# Fitting a minibinder to ureidoglycolate lyase

The target is ureidoglycolate lyase from Hyphomicrobiales, possibly a single domain of it: MSEITVSKLTRQAFADFGDVIETDGAENFEINNGSTVRYHDLAKVETLGENASTLINIFRGDQKVFPLEIDMMERHPFGSQAFIPLQGRPFLVVVSKDVDGVPGKPQAFLAAGNQGVNYSANTWHHPLLALEPDSDFVVVDRGGDGDNLEEYFFDKAFIIKSSFVNE

The starting design is a helical minibinder of 65 residues: QRLTSAELIAEYRAAREAAARSGGGSRSSRRRSRRRQLRLLIAALRESGSDEAKDAFVEFLNSDD

The two are predicted to dock like this:
């Protein structure tokens, strides 16, 4: 049984996978005669390929049950994918580095409800892992033709343990 | 009467300590205790994204009780 540990989500720890969308530590300045603060350039949106467009979506995730099994990863070769929580709820982010076209051992991060993520194009990640029912996210991703989904299923799942470990 | 993030973390730690002291509790009792701990930590993070709340939550997720 392969366990993975959870770390805090930080820009430094996530740098190989994409952007962390948060105001803390962001470049910022006043606009609109001082009535607004702009937190600038939090994420790089990538929309690749011909006839592609950037879409804004809402994903409503259902609560995941622990122990949490990570049995697959996915990636989107032609676009970045951002997830921005709408309700201030924490969620889990699971990513891995690419090892010759196959995802390596997953790394897990706890995202606080004031943190979003943007996966760079072609970055291995697990589908949305919500911790509360009906967790809503703004999702910014790519629409267009072509195969923008690649999946890989591990021979053995990885486990994130929790208080609900019942046989 | 809403608890602050710090107060929610304090309740989490008290619940964790009480569970550790009772040691030999039933499986259902341990499960209920861990469910309460998780709910307290989620609430603490919703009230504040502080490093203290994040550290407590990470501690819980990596624990084996």
């Amino acid at each position: 049984m392969s366990e993975i540990t959870v770390s805090k989500l930080t820009r430094q720890a996530f740098a190989d996978f994409g952007d962390v969308i948060e105001t803390d530590g962001a470049e910022n300045f006043e606009i609109n005669n001082g009535s607004t603060v702009r937190y600038h350039d939090l994420a790089k949106v990538e929309t690749l390929g011909e006839n592609a467009s950037t879409l804004i979506n809402i994903f409503r995730g259902d609560q995941k049950v622990f122990p949490l099994e990570i049995d697959m990863m996915e990636r989107h070769p032609f676009g970045s994918q951002a997830f921005i929580p709408l309700q201030g709820r924490p969620f889990l982010v699971v990513v891995s580095k690419d090892v010759d076209g196959v995802p390596g051992k997953p790394q897990a991060f706890l995202a606080a409800g004031n943190q979003g993520v943007n996966y760079s194009a072609n970055t291995w990640h697990h589908p949305l892992l919500a911790l509360e029912p009906d967790s809503d996210f703004v999702v910014v991703d790519r629409g267009g033709d072509g195969d923008n989904l690649e999946e890989y299923f591990f021979d053995k799942a990885f486990i994130i343990k929790s208080s609900f470990v019942n046989e | 009467q809403r608890l602050t993030s710090a107060e929610l973390i304090a309740e989490y730690r008290a619940a964790r300590e009480a569970a550790a002291r009772s040691g030999g509790g039933s499986r259902s009792s341990r499960r209920r205790s861990r469910r309460r701990q998780l709910r307290l930590l989620i609430a603490a993070l919703r009230e504040s994204g502080s490093d203290e709340a994040k550290d407590a939550f990470v501690e819980f997720l990596n624990s084996d009780d």

The site combines strands and loops. It offers nonpolar surface at target Val6, Phe66, Leu110, Ala111, Ala112, Phe164 and Val165, with charges at target Lys8, Arg89 and Glu132. All structures and binding outcomes here are computed predictions, not measurements.

Each candidate adds a few swaps to the reference, the best design so far, and its swaps carry forward only if it becomes the new reference. Residues belong to the binder unless marked as the target's.

## The faces of helices 2 and 3

The starting design has no reliably modelled position on the target. Would Arg27→Lys and Ile42→Ala in helix 2, with Asp51→Glu in helix 3, make it bind better or worse?

Neither: the prediction is about the same, and the start remains the reference. This candidate also lacks a dependable placement, leaving no contacts to interpret.

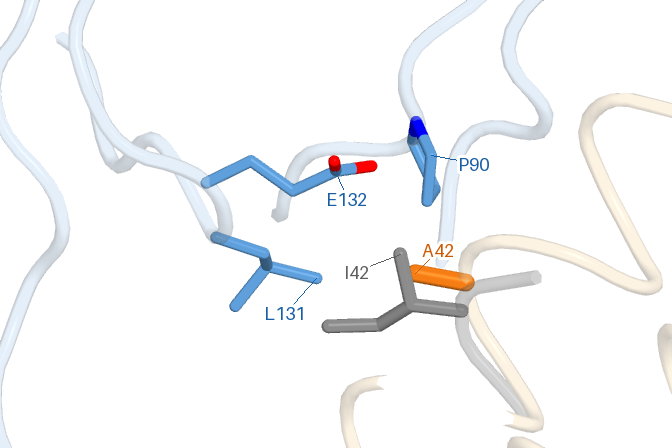
Ile42→Ala with target Pro90, Leu131 and Glu132, showing the old side chain in gray, the new in orange and the target's residues in blue. Only one of the repeated predictions is pictured each time, with dashes for its possible hydrogen bonds; the text follows the consensus of the predictions, so the two can differ.

With no known contacts to go on, does combining Arg31→Leu and Arg35→Ser in helix 2 with Phe57→Met in helix 3 help or hurt?

It helps greatly in the model, and this becomes the reference. Leu31 rests against target Ser163 and Val165, and Met57 against target Leu110. Ser35 touches target Val165 and Glu167 and hydrogen-bonds to the valine's backbone. Shedding two long, charged arginines may let helix 2 approach the partly nonpolar tail of the target, though no swap can be credited alone.

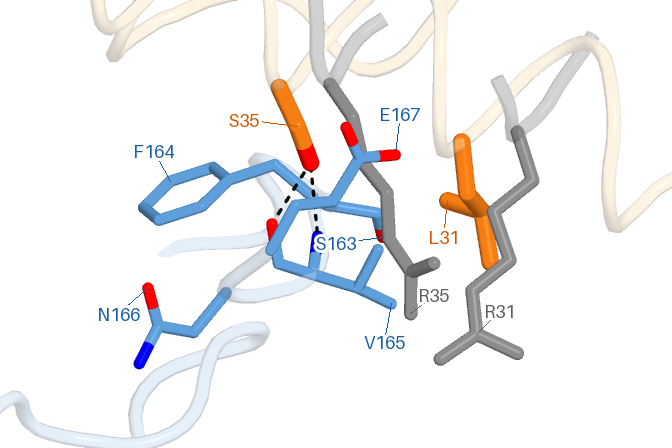
Arg31→Leu and Arg35→Ser beside target Ser163 through Glu167.

Leu38 in helix 2 touches target Phe164, while Lys54 in helix 3 lies against target Lys8 and Ala112. Is there any binding benefit from Leu38→Tyr with Lys54→Met?

Yes, a large predicted benefit, and both swaps join the reference. Tyr38 keeps the contact with target Phe164 and adds a hydrogen bond to the backbone of target Leu131. Met54 spreads across target Lys8, Leu110, Ala111 and Ala112. Elsewhere, Arg46 gains a salt bridge to target Glu132, and Leu61 reaches target Phe66. Tyrosine may add a polar anchor, while methionine plausibly improves packing and removes repulsion between two lysines.

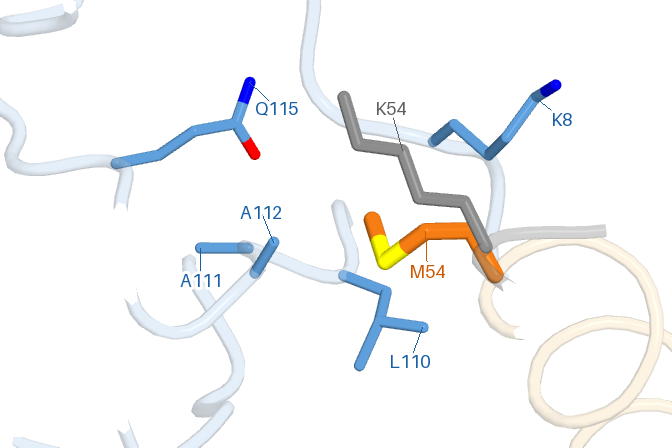
Lys54→Met among target Lys8, Leu110, Ala111 and Ala112.

## Helix 2 and the target's tail

Leu31 touches target Ser163 and Val165. Phe60, in helix 3, leans on target Phe164 and bonds through its backbone to target Ser162. Which way does affinity move with Leu31→Glu and Phe60→Leu?

Downward, the model predicts. Leu60 keeps the same partners, but Glu31 touches only target Val165, and Arg34 and Tyr38 lose hydrogen bonds. A carboxylate is probably a poor neighbor for valine, though losing the aromatic ring may also matter.

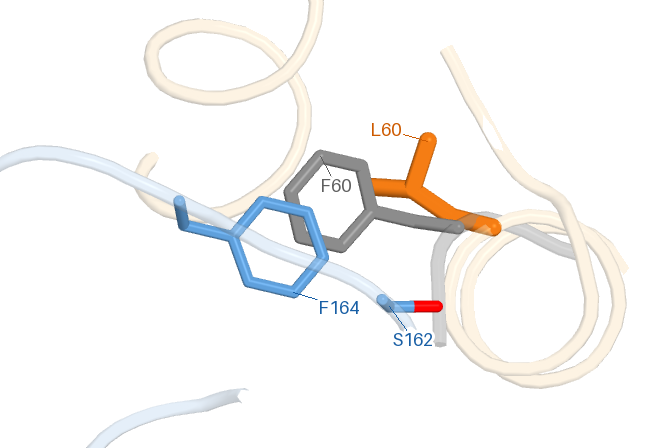
Phe60→Leu beside target Ser162 and Phe164.

Along helix 2, Tyr38 links target Leu131 and Phe164, Leu41 has no consistent partner, and Ile42 touches target Glu132. Would Tyr38→Arg, Leu41→Phe and Ile42→Leu bind better or worse?

Far worse than the reference, by prediction. The binder can no longer be placed reliably. Trading the tyrosine ring for a flexible, charged chain is a plausible cause, but there are no contacts to confirm it.

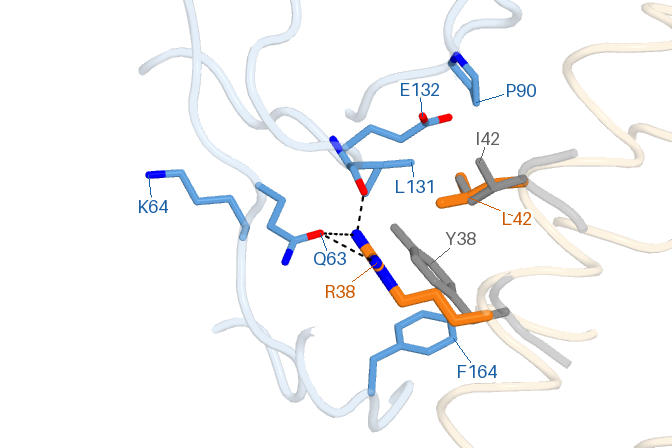
Tyr38→Arg and Ile42→Leu with target Pro90, Leu131, Glu132 and Phe164.

Leu31 lies along the target's tail, Ser35 bonds to the backbone of target Val165, and Ala56 in helix 3 makes no lasting contact. Do Leu31→Arg, Ser35→Arg and Ala56→Glu help or hurt?

They hurt predicted binding. Arg35 keeps the backbone bond and touches target Phe164, but neither Arg31 nor Glu56 finds a steady partner. Arg34 also loses its bonds to target Ser162 and Ser163. Without leucine's packing, this end of the helix may sit more loosely.

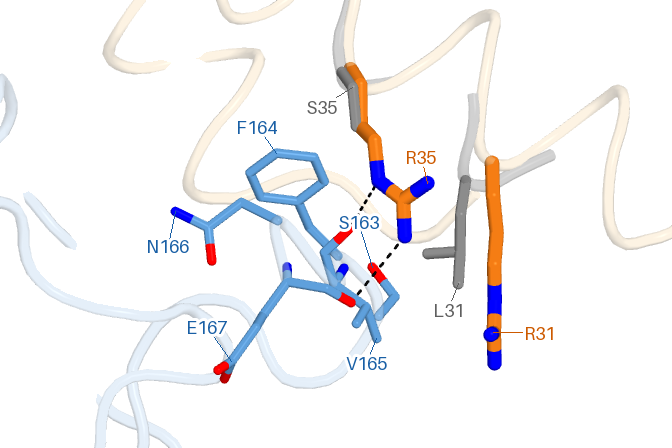
Ser35→Arg and Leu31→Arg along target Ser163 through Glu167.

Arg46, in helix 2, pairs with target Glu132 but sits near the like charge of target Arg89. Leu31 covers target Ser163 and Val165. Is anything gained from Leu31→Met with Arg46→Asn?

No benefit and no harm are predicted, so the reference stays. Met31 touches target Ser163, and Asn46 hydrogen-bonds to target Glu132. Methionine keeps position 31 nonpolar, and relief from repulsion may offset the lost salt bridge.

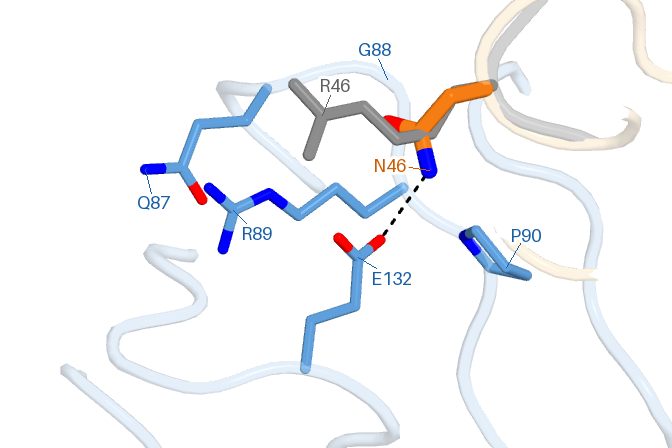
Arg46→Asn near target Arg89, Pro90 and Glu132.

## Helix 3 and the loop leading into it

Gly49, in the loop, only grazes target Ala112, while Met54 covers target Lys8 and Leu110 through Ala112. Where does affinity go with Gly49→Ile and Met54→Tyr?

Sharply downward in the prediction, with no trustworthy bound arrangement. Both swaps add bulk, and branched isoleucine may resist a turn that glycine makes easily. Without contacts, that remains a guess.

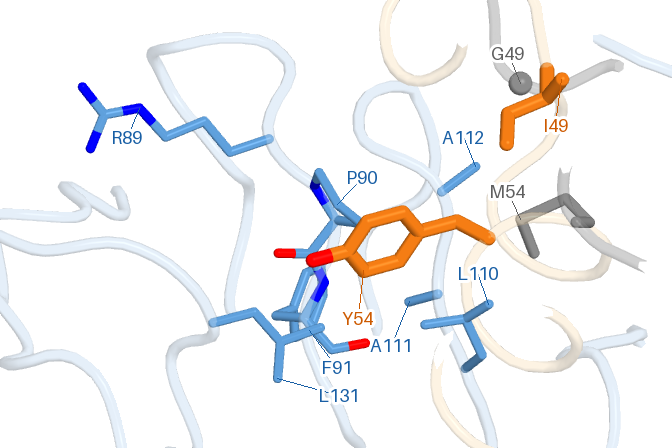
Met54→Tyr and Gly49→Ile, overlaid on the reference's pose, near target Pro90, Leu110, Ala111 and Ala112.

Gly49 and Met54 both meet target Ala112, and Ser35 holds the backbone of target Val165. Would a candidate with Ser35→Arg, Gly49→Asn and Met54→Ile bind better or worse?

It is predicted to bind much worse, despite new contacts. Arg35 forms a salt bridge with target Glu167, and Asn49 bonds to the backbone of target Gly113. Ile54, however, misses target Leu110 and Ala111, and Asp55, Val58 and Ser63 lose contacts too. The shorter, branched side chain may be unable to reach where methionine does.

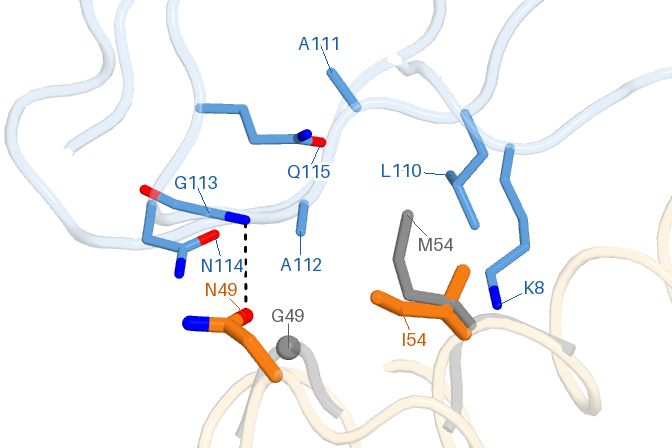
Met54→Ile and Gly49→Asn with target Lys8 and Leu110 through Gln115.

Asp55 forms a salt bridge with target Lys8, and Phe60 engages target Ser162 and Phe164. Does pairing Asp55→Glu with Phe60→Ala help or hurt?

It hurts badly in the model. Glu55 preserves the salt bridge, whereas Ala60 still touches target Phe164 but loses the backbone bond to target Ser162. The missing ring is the likelier cause, since a methyl group offers far less packing surface.

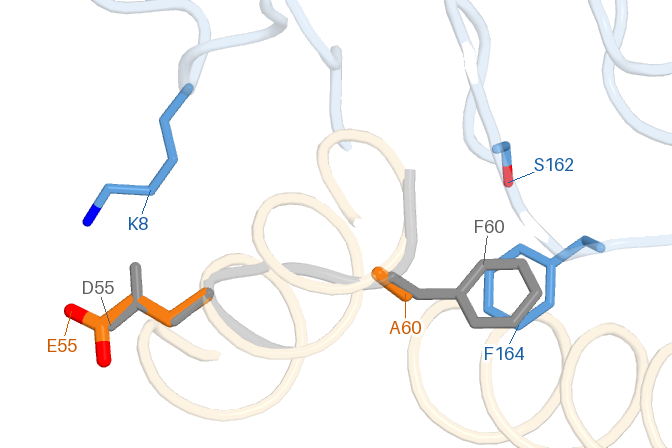
Phe60→Ala and Asp55→Glu with target Lys8, Ser162 and Phe164.

While Phe60 meets the target's tail, its neighbor Leu61 nestles against target Val6 and Phe66. Is there any benefit from Phe60→Tyr with Leu61→Val?

None: the pair is a large predicted liability. Both side chains keep their packing partners, but the backbone bonds from positions 60 and 63 to target Ser162 disappear. An added hydroxyl and a shorter neighbor may shift the end of helix 3, and a new salt bridge from Asp64 to target Lys161 does not make up the loss.

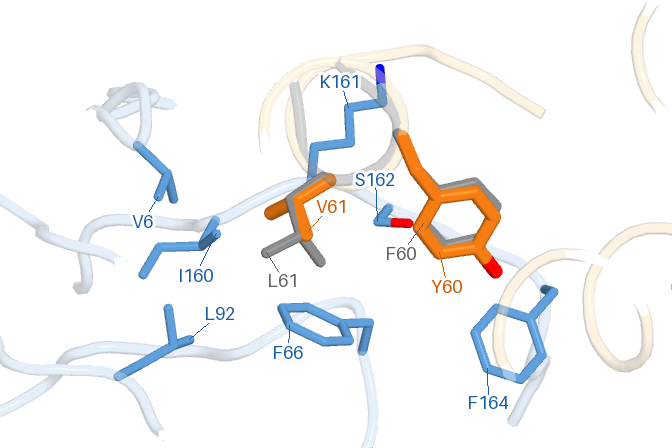
Leu61→Val and Phe60→Tyr among target Val6, Phe66, Ser162 and Phe164.

Met54 spans target Lys8 and Leu110 through Ala112, and Ser35 bonds to target Val165. Which direction does affinity take with Ser35→Arg and Met54→Glu?

Predicted affinity falls steeply. Arg35 retains the bond. Glu54 touches target Lys8 and Ala112 without forming a salt bridge, and it misses target Leu110 and Ala111, just as isoleucine does. This patch seems to favor nonpolar reach over an opposite charge.

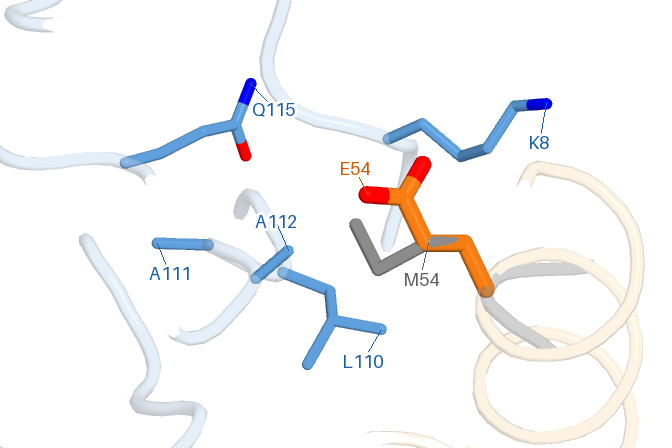
Met54→Glu beside target Lys8, Leu110, Ala111 and Ala112.

## Across both helices

Leu31 rests on target Ser163 and Val165, and Met57 on target Leu110. Would Leu31→Ser with Met57→Leu bind better or worse?

Far worse, according to the model. Leu57 still meets target Leu110, but Ser31 only brushes target Phe164 and Val165, and Asp64 loses its hydrogen bonds to target Ser163. Serine is probably too small and polar to replace leucine, although the branching at position 57 could contribute.

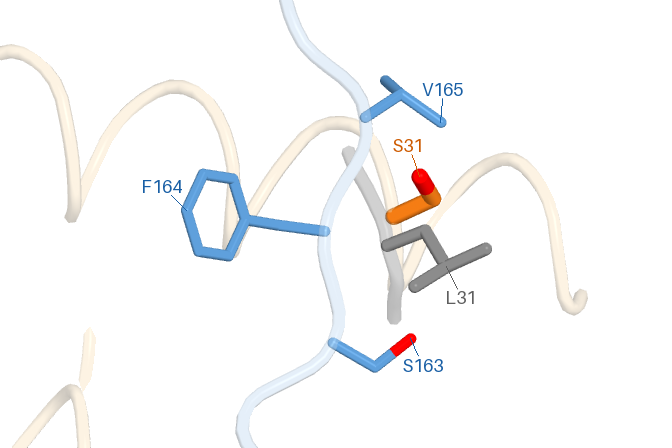
Leu31→Ser beside target Ser163, Phe164 and Val165.

Leu45 in helix 2 touches target Pro90. In helix 3, Val58 meets target Val6, Ser7 and Leu110, and Leu61 meets target Val6 and Phe66. Do Leu45→Tyr, Val58→Ser and Leu61→Tyr help or hurt?

They hurt predicted binding severely, and the binder's placement becomes uncertain. The tyrosines may crowd the interface while serine removes nonpolar surface, but these effects cannot be separated.

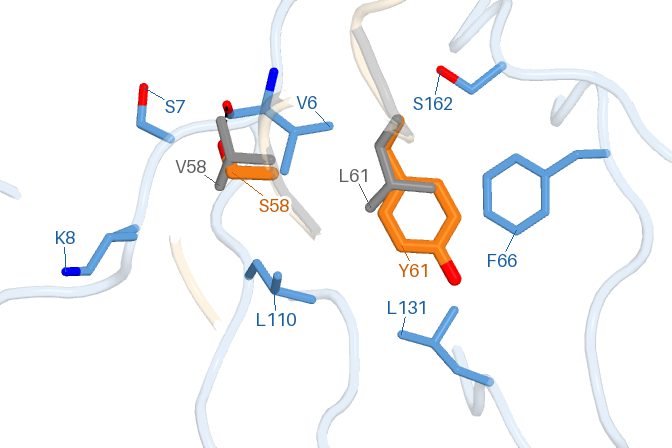
Leu61→Tyr and Val58→Ser with target Val6, Ser7, Phe66 and Leu110.

Tyr38 bonds to the backbone of target Leu131, and Met54 lies across target Lys8 and Leu110 through Ala112. Does any benefit come from Tyr38→Phe with Met54→Tyr?

None; it is a predicted liability. Phe38 touches target Phe164 and Asn166 but, lacking a hydroxyl, loses the bond. Tyr54 hydrogen-bonds to target Gln115 and the backbone of target Leu9 and Leu110, while Asp51 loses its salt bridge to target Lys8. Tyrosine can therefore fit at position 54 in the model, though perhaps at its neighbors' expense.

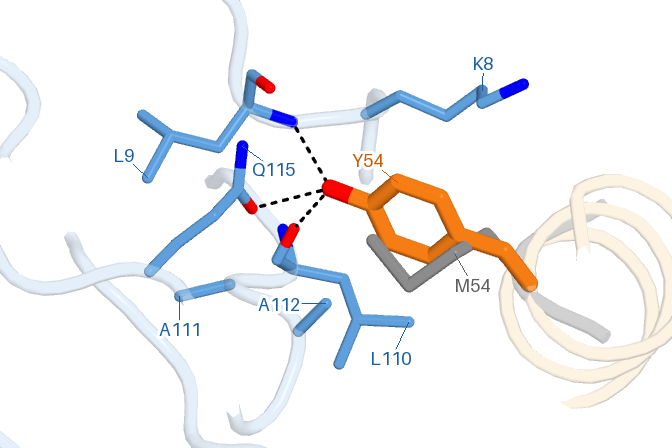
Met54→Tyr among target Lys8, Leu9, Leu110 and Gln115.

Leu31 contacts target Ser163 and Val165, and Leu61 contacts target Val6 and Phe66. Which way does affinity move with Leu31→Ala and Leu61→Pro?

Far downward, by prediction, and no convincing complex emerges. Proline lacks the backbone hydrogen that a helix relies on and may distort helix 3, while alanine offers little surface to the target's tail.

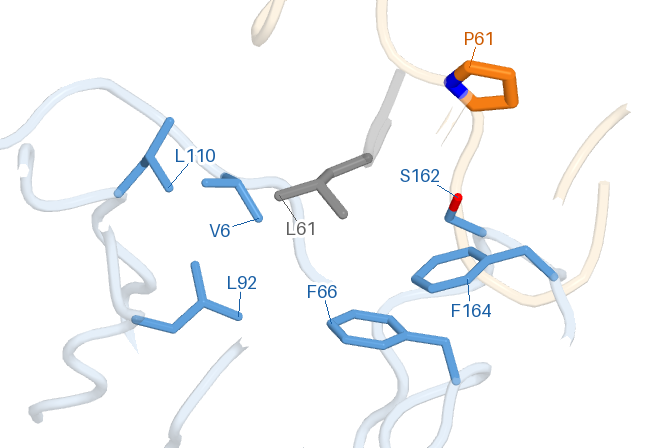
Leu61→Pro, overlaid on the reference's pose, near target Val6, Phe66 and Leu110.

Arg34 in helix 2 hydrogen-bonds to target Ser162 and the backbone of target Ser163, while Arg46 pairs with target Glu132. Would Arg34→Thr with Arg46→Gln bind better or worse?

Worse than the reference, the model predicts. Thr34 touches target Phe164 and Gln46 touches target Arg89, but neither keeps the old polar links. Since the candidate with asparagine at position 46 holds level, losing Arg34 is the likelier cause. That asparagine does keep a bond to target Glu132, however, so both swaps may count.

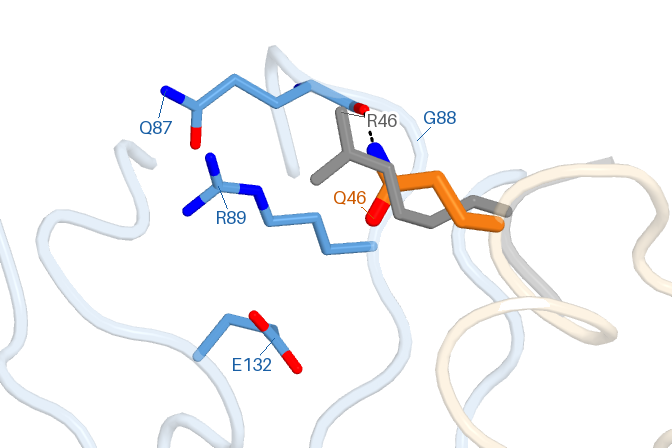
Arg46→Gln near target Gln87, Gly88, Arg89 and Glu132.

## The whole interface

The best design overall carries Arg31→Leu, Arg35→Ser, Leu38→Tyr, Lys54→Met and Phe57→Met. It has a confidently modelled interface and is predicted to bind far better than the start.

Its sequence is: QRLTSAELIAEYRAAREAAARSGGGSRSSRLRSRSRQYRLLIAALRESGSDEAMDAMVEFLNSDD

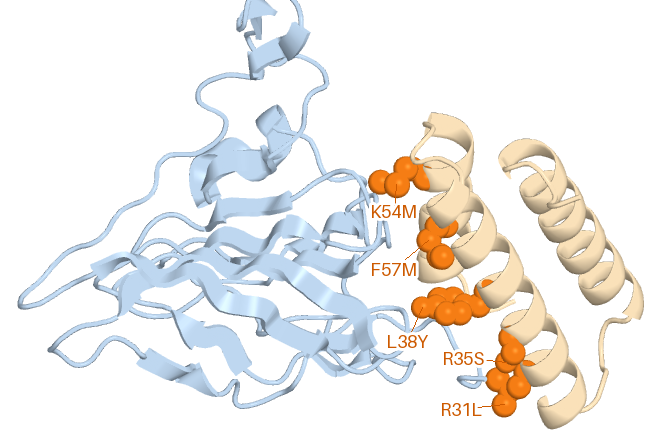
The final complex, with the target pale blue, the binder pale orange and side chains that differ from the start as orange spheres.

Because swaps always come in groups, each position's preference is an inference. On helix 2, the predictions favor leucine or methionine at 31, with Arg34 and Ser35 hydrogen-bonding to the target's tail. Tyr38 supplies a ring for target Phe164 and a hydrogen bond for target Leu131, and position 46 suits a polar partner for target Glu132.

On helix 3, they favor flexible, nonpolar methionines at 54 and 57 over target Leu110, Val58 and Leu61 against target Val6, and Phe60 against target Phe164, with acidic residues at 51 and 55 beside target Lys8.

The predictions argue against small or charged residues at 31, charge or branching at 54, replacing Tyr38 or Phe60, and shorter, bulkier or helix-breaking residues at 61. New polar contacts at the edges do not appear to repay disturbing this central packing.